Designing a minibinder against glutamyl-tRNA amidotransferase

A helical surface that mixes exposed hydrophobic side chains with acidic and basic ones poses a chemical problem: a binder must cover the nonpolar patches without stranding the charges between them. Here such a site, on glutamyl-tRNA amidotransferase from Candidatus Spechtbacteria, faced two helices of a 69-residue minibinder.

Target sequence, possibly a single domain: MSAKKQVQQDLVVATKQNDELVRSVLRLLLSEINLKEIELGKKEEGLSEEEIQQVVLREMKKRVEAVEQYTRGGREELAARERDEAEVLKKYAPEQIGDEELISIIDDTIKKVGASNISDIGKVMRGVMAAVGSRADGSRVSAMVRERLSR

Starting binder: MRRLLRRLIRRLQLLIRDARENAKSEEDLAEAPDDLLAQIEQFRKEVERYRILAEAFFGGRRGRRRRRR

The two are predicted to dock like this:
Amino acid sequence: MSAKKQVQQDLVVATKQNDELVRSVLRLLLSEINLKEIELGKKEEGLSEEEIQQVVLREMKKRVEAVEQYTRGGREELAARERDEAEVLKKYAPEQIGDEELISIIDDTIKKVGASNISDIGKVMRGVMAAVGSRADGSRVSAMVRERLSR
Amino acid sequence: MRRLLRRLIRRLQLLIRDARENAKSEEDLAEAPDDLLAQIEQFRKEVERYRILAEAFFGGRRGRRRRRR
């Protein structure tokens, strides 16, 4: 079963259960998937599973950023709602690589490209992102690469 | 604010055009209102977040604090 069909089925269940949180998040996710299909001209074949995963990750990132903004603003109840929404989306996201494995990939890439300082970050990032793909967020990887190059 | 509204309008236009040009079943036609509503709800949420953050920031600077109840 495709990820899009799973989202559609889960939305039907959430609607029948009157689950406002899940219903709201999945309606938006499907709308974002549909918009991406239109933008890419893929209405007939639909998005690939990887393309759907990218939509999911983008929507999760928006919620993570909202959590940070609400927390900084002292609005913890609103931050909690955004965390709950991100958790609903996590069901459809690719599993994220842990820090230990990511550090290993970063160190291997630094060695492979011969990186020695921050000016080499572009070469390191290209290599790391090629290896991890959607399993690690680029901002997360960038922060870790900068730290490793500054040791 | 104007960027959020412009983006919403563009997205609604794309969804409406797609529904008119490519609907092949009653299910396709029924799906279009849900797509539009989802985008409108997301827009409302983004505007409200903007208002809340701005109100918390400027409300404190006026010497009158928005009281939590």

All structures and binding outcomes were predicted by computation, and none was measured in an assay. Each round altered the working design, the best binder so far. Replaced residues belong to the binder, and their contact partners to the target.

1. Arg11Asn, Leu15Ile and Asp18Gln altered the first helix. Arg11 had paired with target Glu32 and, like Leu15, touched Leu35, while Asp18 had touched Ile38 and paired with Lys43. Set against the starting design, the variant's predicted binding was far inferior. No reliable complex emerged to explain why.

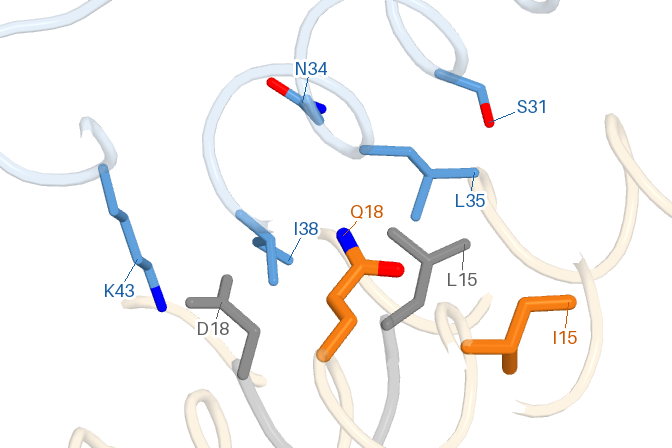
Asp18Gln and Leu15Ile near target Leu35, Ile38 and Lys43, with old side chains gray, new ones orange and target residues blue. Dashes in these pictures mark polar contacts in a single prediction; the discussion ignores those that don't recur across predictions.

2. Glu48Leu, Ile52Val and Leu53Ala altered the second helix, where Glu48 had lacked a steady partner, Ile52 had touched target Arg75, and Leu53 Gln69. The replacements seemed to enhance predicted affinity and were carried forward. Leu48 reached Leu78, Val52 met Tyr70 and Arg75, and Ala53 lost contact. Added nonpolar packing probably helped.

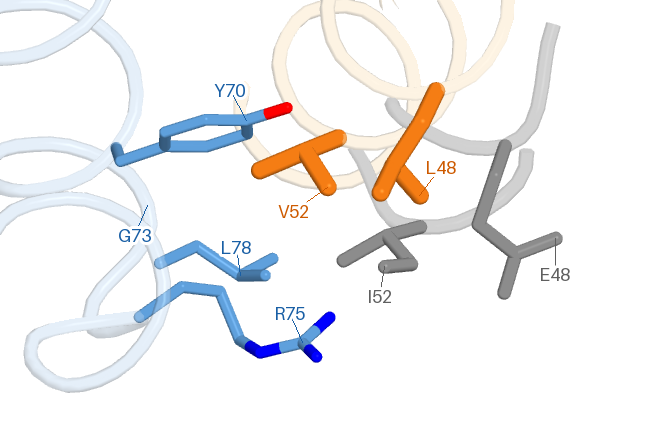
Ile52Val and Glu48Leu near target Tyr70, Arg75 and Leu78.

3. Arg10Asn, Asp35Leu and Lys45Asp changed three charges. Arg10 had paired with target Glu39, Asp35 had hydrogen-bonded to Ser31 and Asn34, and Lys45 had bridged Glu82 and Glu85. Under these replacements, modelled binding was essentially unaffected, and they were not kept. The salt bridges vanished, perhaps offset by Leu35 of the binder lying against target Leu30, Ser31 and Asn34.

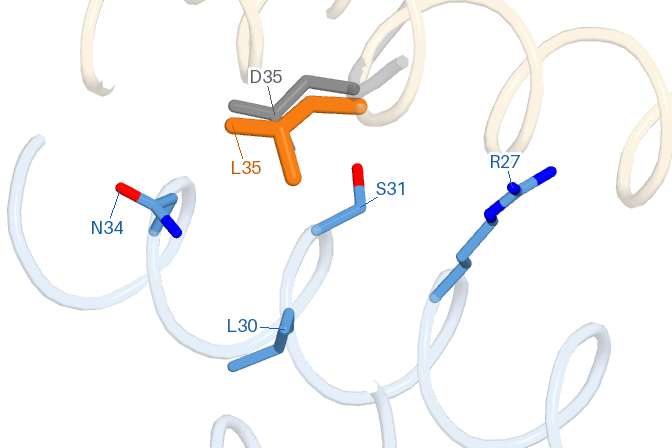
Asp35Leu near target Leu30, Ser31 and Asn34.

4. Arg11Lys and Leu15Glu replaced two neighbours of target Leu35, while Ala38Val enlarged a residue that had grazed Arg27, Leu28 and Ser31. In the computational screen, the set was predicted to weaken binding greatly. Lys11 kept the Glu32 salt bridge but approached target Lys62, and Glu15 put a carboxylate against Leu35, plausibly at a cost in desolvation.

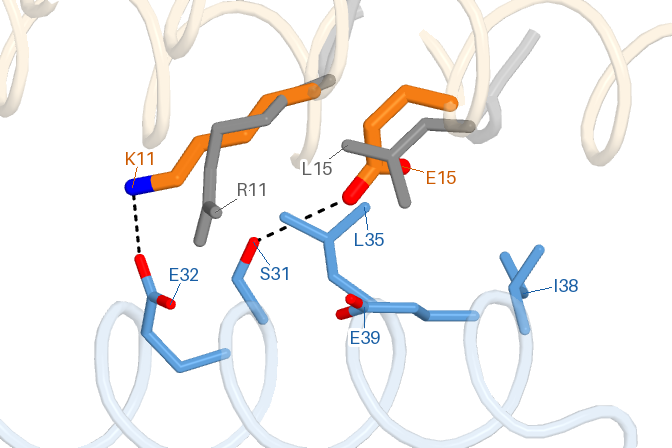
Arg11Lys and Leu15Glu near target Ser31, Glu32 and Leu35.

5. Arg11Gln, Leu14Gln and Leu15Lys changed three residues touching target Leu35. Arg49Gln replaced one that had met Ala66 and Tyr70 and paired with Glu82. With these, the modelled binder held the target far less firmly. Gln49 hydrogen-bonded to Gln69, but binder positions 11, 14 and 18 lost contacts, suggesting that the leucines had helped seat the first helix.

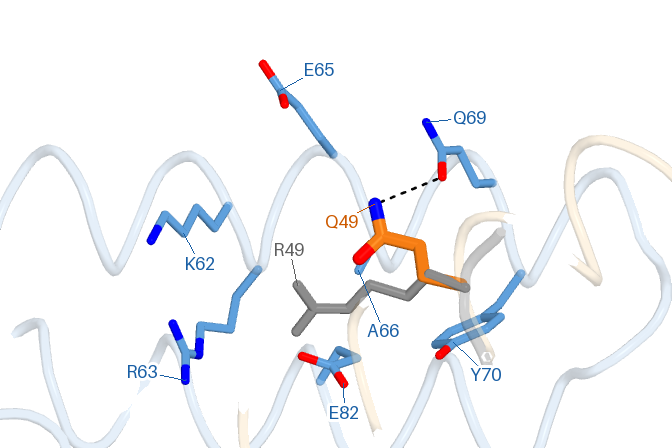
Arg49Gln near target Ala66, Gln69 and Tyr70.

6. Gln42Arg replaced a residue touching target Leu28 and hydrogen-bonded to Arg63, while Lys45Asn and Arg49Ser replaced both partners of Glu82. Against the working design, predicted binding was far inferior. Arg42 took over Glu82 but lay near the positive Arg63, and the Glu85 salt bridge was gone. New hydrogen bonds to Gln69 and Tyr70 apparently did not compensate.

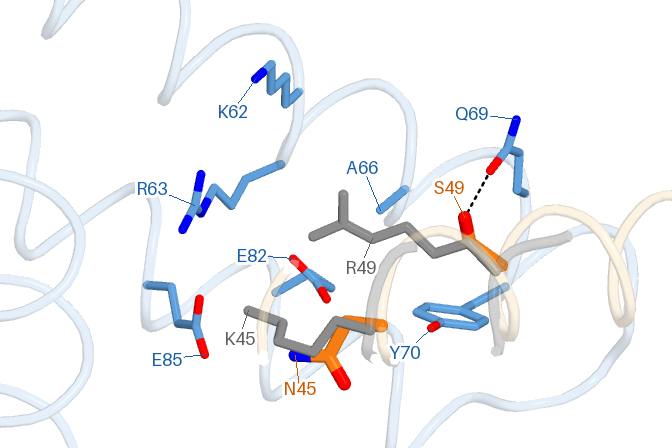
Arg49Ser and Lys45Asn near target Gln69, Tyr70, Glu82 and Glu85.

7. Leu14Ile, Ala38Val and Val52Gln came next. Leu14 had covered target Leu35 and Ile38, Ala38 had skimmed Leu28, and Val52 had met Tyr70 and Arg75. The combination seemed to diminish predicted affinity. Ile14 kept its partners, but Gln52 lost Arg75. As in round 4, binder Asp35 lost its backbone hydrogen bond with Ser31, possibly because Val38 crowded that region.

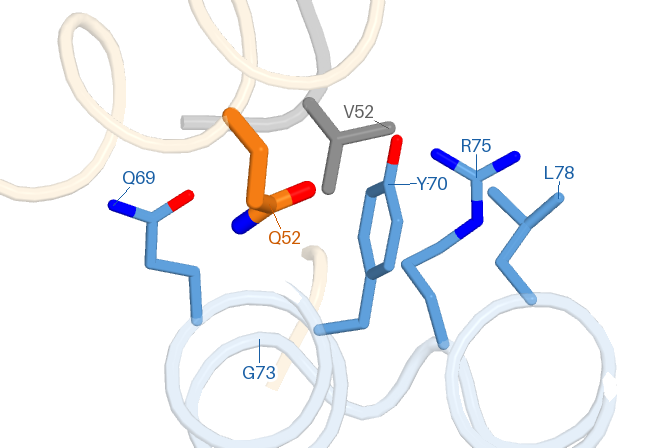
Val52Gln near target Tyr70 and Arg75.

8. Arg11Met, Asp18Ala and Arg49Gln replaced salt-bridge partners of target Glu32, Lys43 and Glu82, respectively. Under these replacements, computed binding was worse. Met11 and Ala18 made no lasting contact, and binder Leu14 left Ile38. Although binder Glu21 picked up Lys43, the first helix had probably loosened.

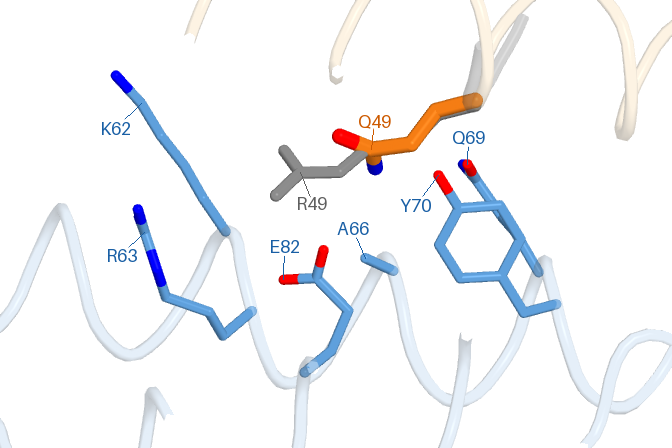
Arg49Gln near target Ala66, Tyr70 and Glu82.

9. Arg11Gly, Ala38Leu, Lys45Gln and Ala56Asn were combined. Arg11 and Lys45 had paired with target glutamates, while the alanines had only brushed the surface, Ala56 at Gly73. The screen predicted much weaker binding. No dependable pose was found, so contacts offered no explanation, though glycine may have destabilized the first helix.

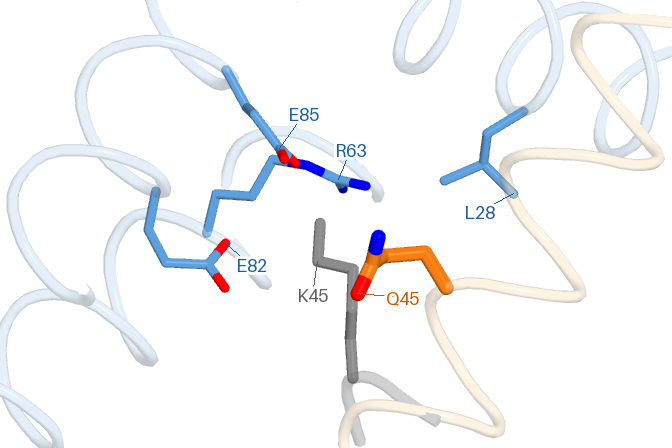
Lys45Gln, laid onto the working design's pose, near target Glu82 and Glu85.

10. Arg7Tyr and Glu46Trp replaced residues near target Lys62, alongside Leu14Ile at Leu35 and Ile38, and Gln42Asn at Leu28 and Arg63. With these, the binder was expected to hold the target far less firmly. Trp46 lay against Lys62 and Ile14 kept its contacts, but hydrogen bonds to Arg63 and Ser31 were lost. No single replacement could be blamed.

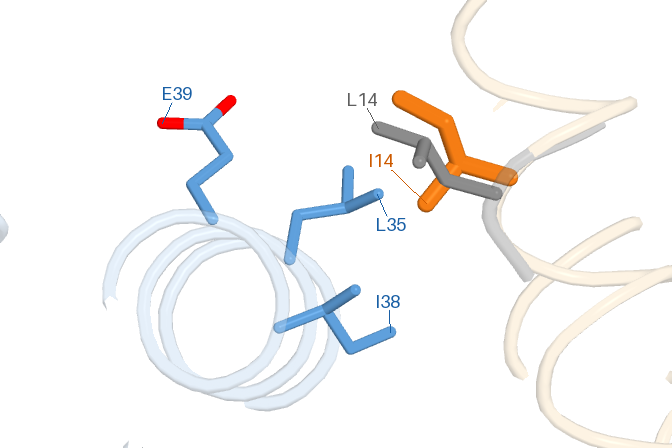
Leu14Ile near target Leu35, Ile38 and Glu39.

11. Arg11Lys, Gln39Gly and Lys45Tyr changed three polar contacts. Arg11 had paired with target Glu32, Gln39 had hydrogen-bonded to Ser31 and Glu32, and Lys45 had bridged Glu82 and Glu85. Compared with the working design, predicted binding was far inferior. The binder could not be placed with confidence, perhaps because both central hydrogen bonds and helix stability suffered.

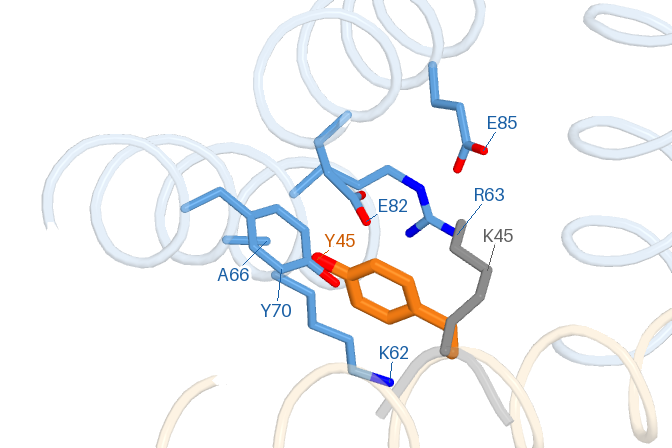
Lys45Tyr, laid onto the working design's pose, near target Arg63, Tyr70 and Glu82.

12. Arg11Lys and Gln39Arg replaced two partners of target Glu32, and Ala38Arg replaced the small residue beside Arg27. Together they seemed to diminish predicted affinity sharply. The pose was uncertain, although added bulk and positive charge near Arg27 offered a plausible cause.

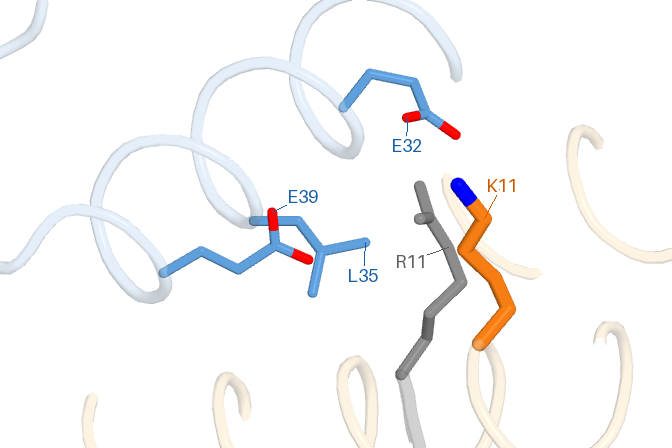
Arg11Lys, laid onto the working design's pose, near target Glu32 and Leu35.

13. Lys45Ser and Arg49Val replaced the two residues paired with target Glu82, and Gly63Ala changed a loop residue without steady contacts. Under this set, computed binding was far worse. No trustworthy complex resulted, but leaving Glu82 and Glu85 without their positive partners may have contributed.

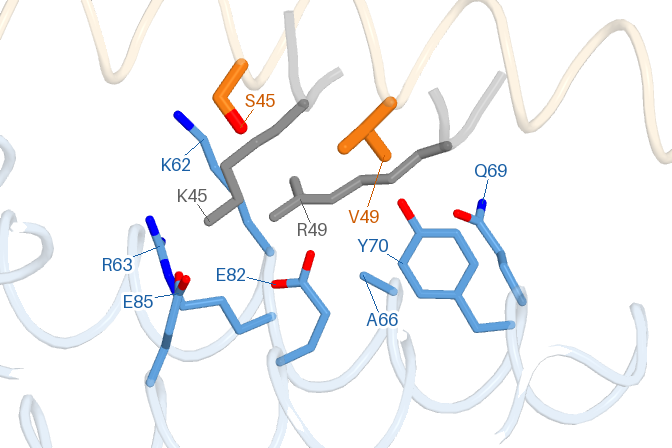
Arg49Val and Lys45Ser, laid onto the working design's pose, near target Tyr70, Glu82 and Glu85.

14. Arg11Asn, Leu15Ile, Arg49Val and Gly60Pro were combined. Arg11 and Leu15 had touched target Leu35, Arg49 had paired with Glu82 close to Arg63, and Gly60 had lacked a partner. The screen predicted stronger binding, and this became the working design. Asn11 and Ile15 still met Leu35, Val49 rested against Ala66, Gln69 and Tyr70, and binder Glu46 paired with Lys62. Valine probably preserved packing while easing repulsion from Arg63, and, unlike in round 13, binder Lys45 remained to serve Glu82. Three of these replacements had appeared in losing sets, showing that a set's failure need not condemn each member.

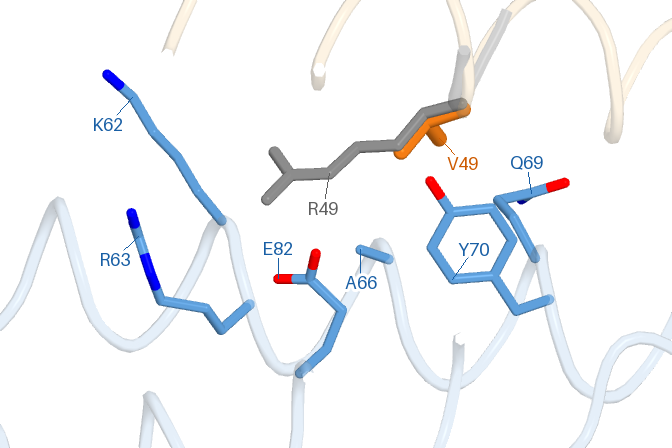
Arg49Val near target Arg63, Ala66, Gln69 and Tyr70.

15. Arg20Leu and Pro33Leu changed residues without steady contacts, while Lys45Arg replaced the partner of target Glu82 and Glu85. With these, the modelled binder held the target more firmly, and all three were carried forward. Arg45 kept both salt bridges and also reached Leu28, while binder Gln42 traded a hydrogen bond to Arg63 for one to Glu32. Neither leucine engaged the target, but removing proline may have steadied the second helix, so arginine could not take sole credit.

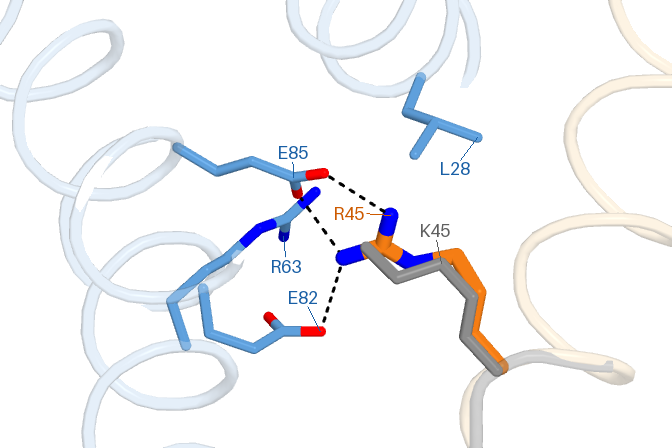
Lys45Arg near target Leu28, Arg63, Glu82 and Glu85.

16. Leu33Ser and Ala54Asp changed noncontacting residues, and Gln42Leu replaced one hydrogen-bonded to target Glu32 and Glu59. Set against the working design, the variant was practically indistinguishable in predicted binding and was not adopted. Leu42 lay against Leu28 and Glu32, apparently exchanging hydrogen bonds for packing of similar worth.

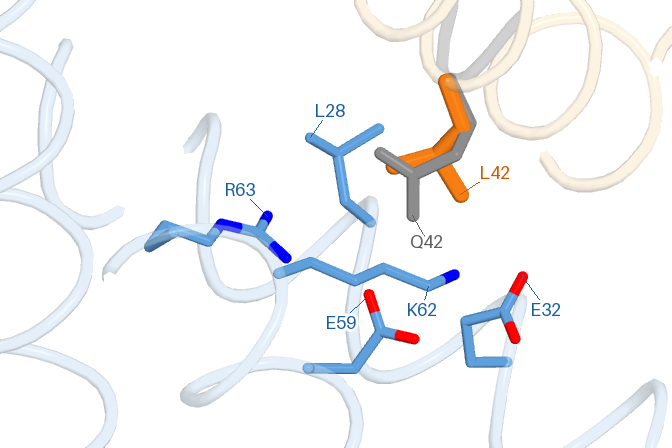
Gln42Leu near target Leu28, Glu32 and Glu59.

17. Leu14Phe, Glu41Asp, Leu48Glu and Ala53Val changed four packing residues. Leu14 had touched target Leu35 and Ile38, and the others Leu28, Tyr70 and Gln69, respectively. The set seemed to diminish predicted affinity. Phe14 additionally reached Glu39 and Glu48 paired with Arg75, but Asp41 lost contact, and binder Asp34 and Gln42 lost polar partners. Those losses may have outweighed the gains.

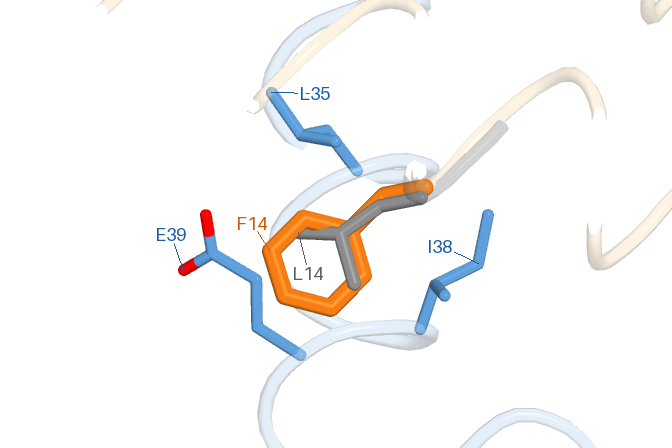
Leu14Phe near target Leu35, Ile38 and Glu39.

The best design overall came from round 15 and was predicted to bind far better than the start, with a confidently modelled interface. It carried Arg11Asn, Leu15Ile, Arg20Leu, Pro33Leu, Lys45Arg, Glu48Leu, Arg49Val, Ile52Val, Leu53Ala and Gly60Pro.

Final binder: MRRLLRRLIRNLQLIIRDALENAKSEEDLAEALDDLLAQIEQFRREVLVYRVAAEAFFGPRRGRRRRRR

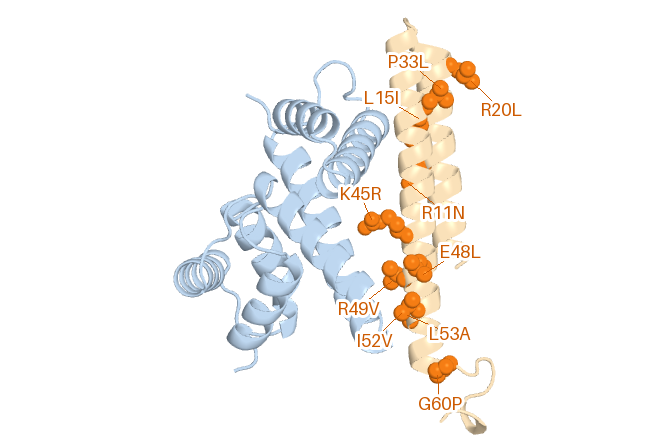
The final complex, with the target pale blue, the binder pale orange and side chains that differ from the start as orange spheres.

Because replacements always came in groups, individual preferences remained inferences. The predictions favored covering two nonpolar patches with aliphatic side chains: binder Leu14 and Ile15 at the target's Leu35 and Ile38 patch, and binder Leu48, Val49 and Val52 around target Tyr70. Elsewhere they favored matched polar groups, with binder Asp18 facing target Lys43, Gln39 facing Ser31 and Glu32, and Arg45 facing Glu82 and Glu85. Binder positions 35 and 42 tolerated leucine, and position 11 did not need a charge.

The predictions disfavored sets that put a charge at binder position 15, enlarged Ala38, or replaced Leu14, Asp18 or Gln39. They also disfavored removing the positive charge from positions 45 and 49 together, although either could be given up in some combinations while the other remained.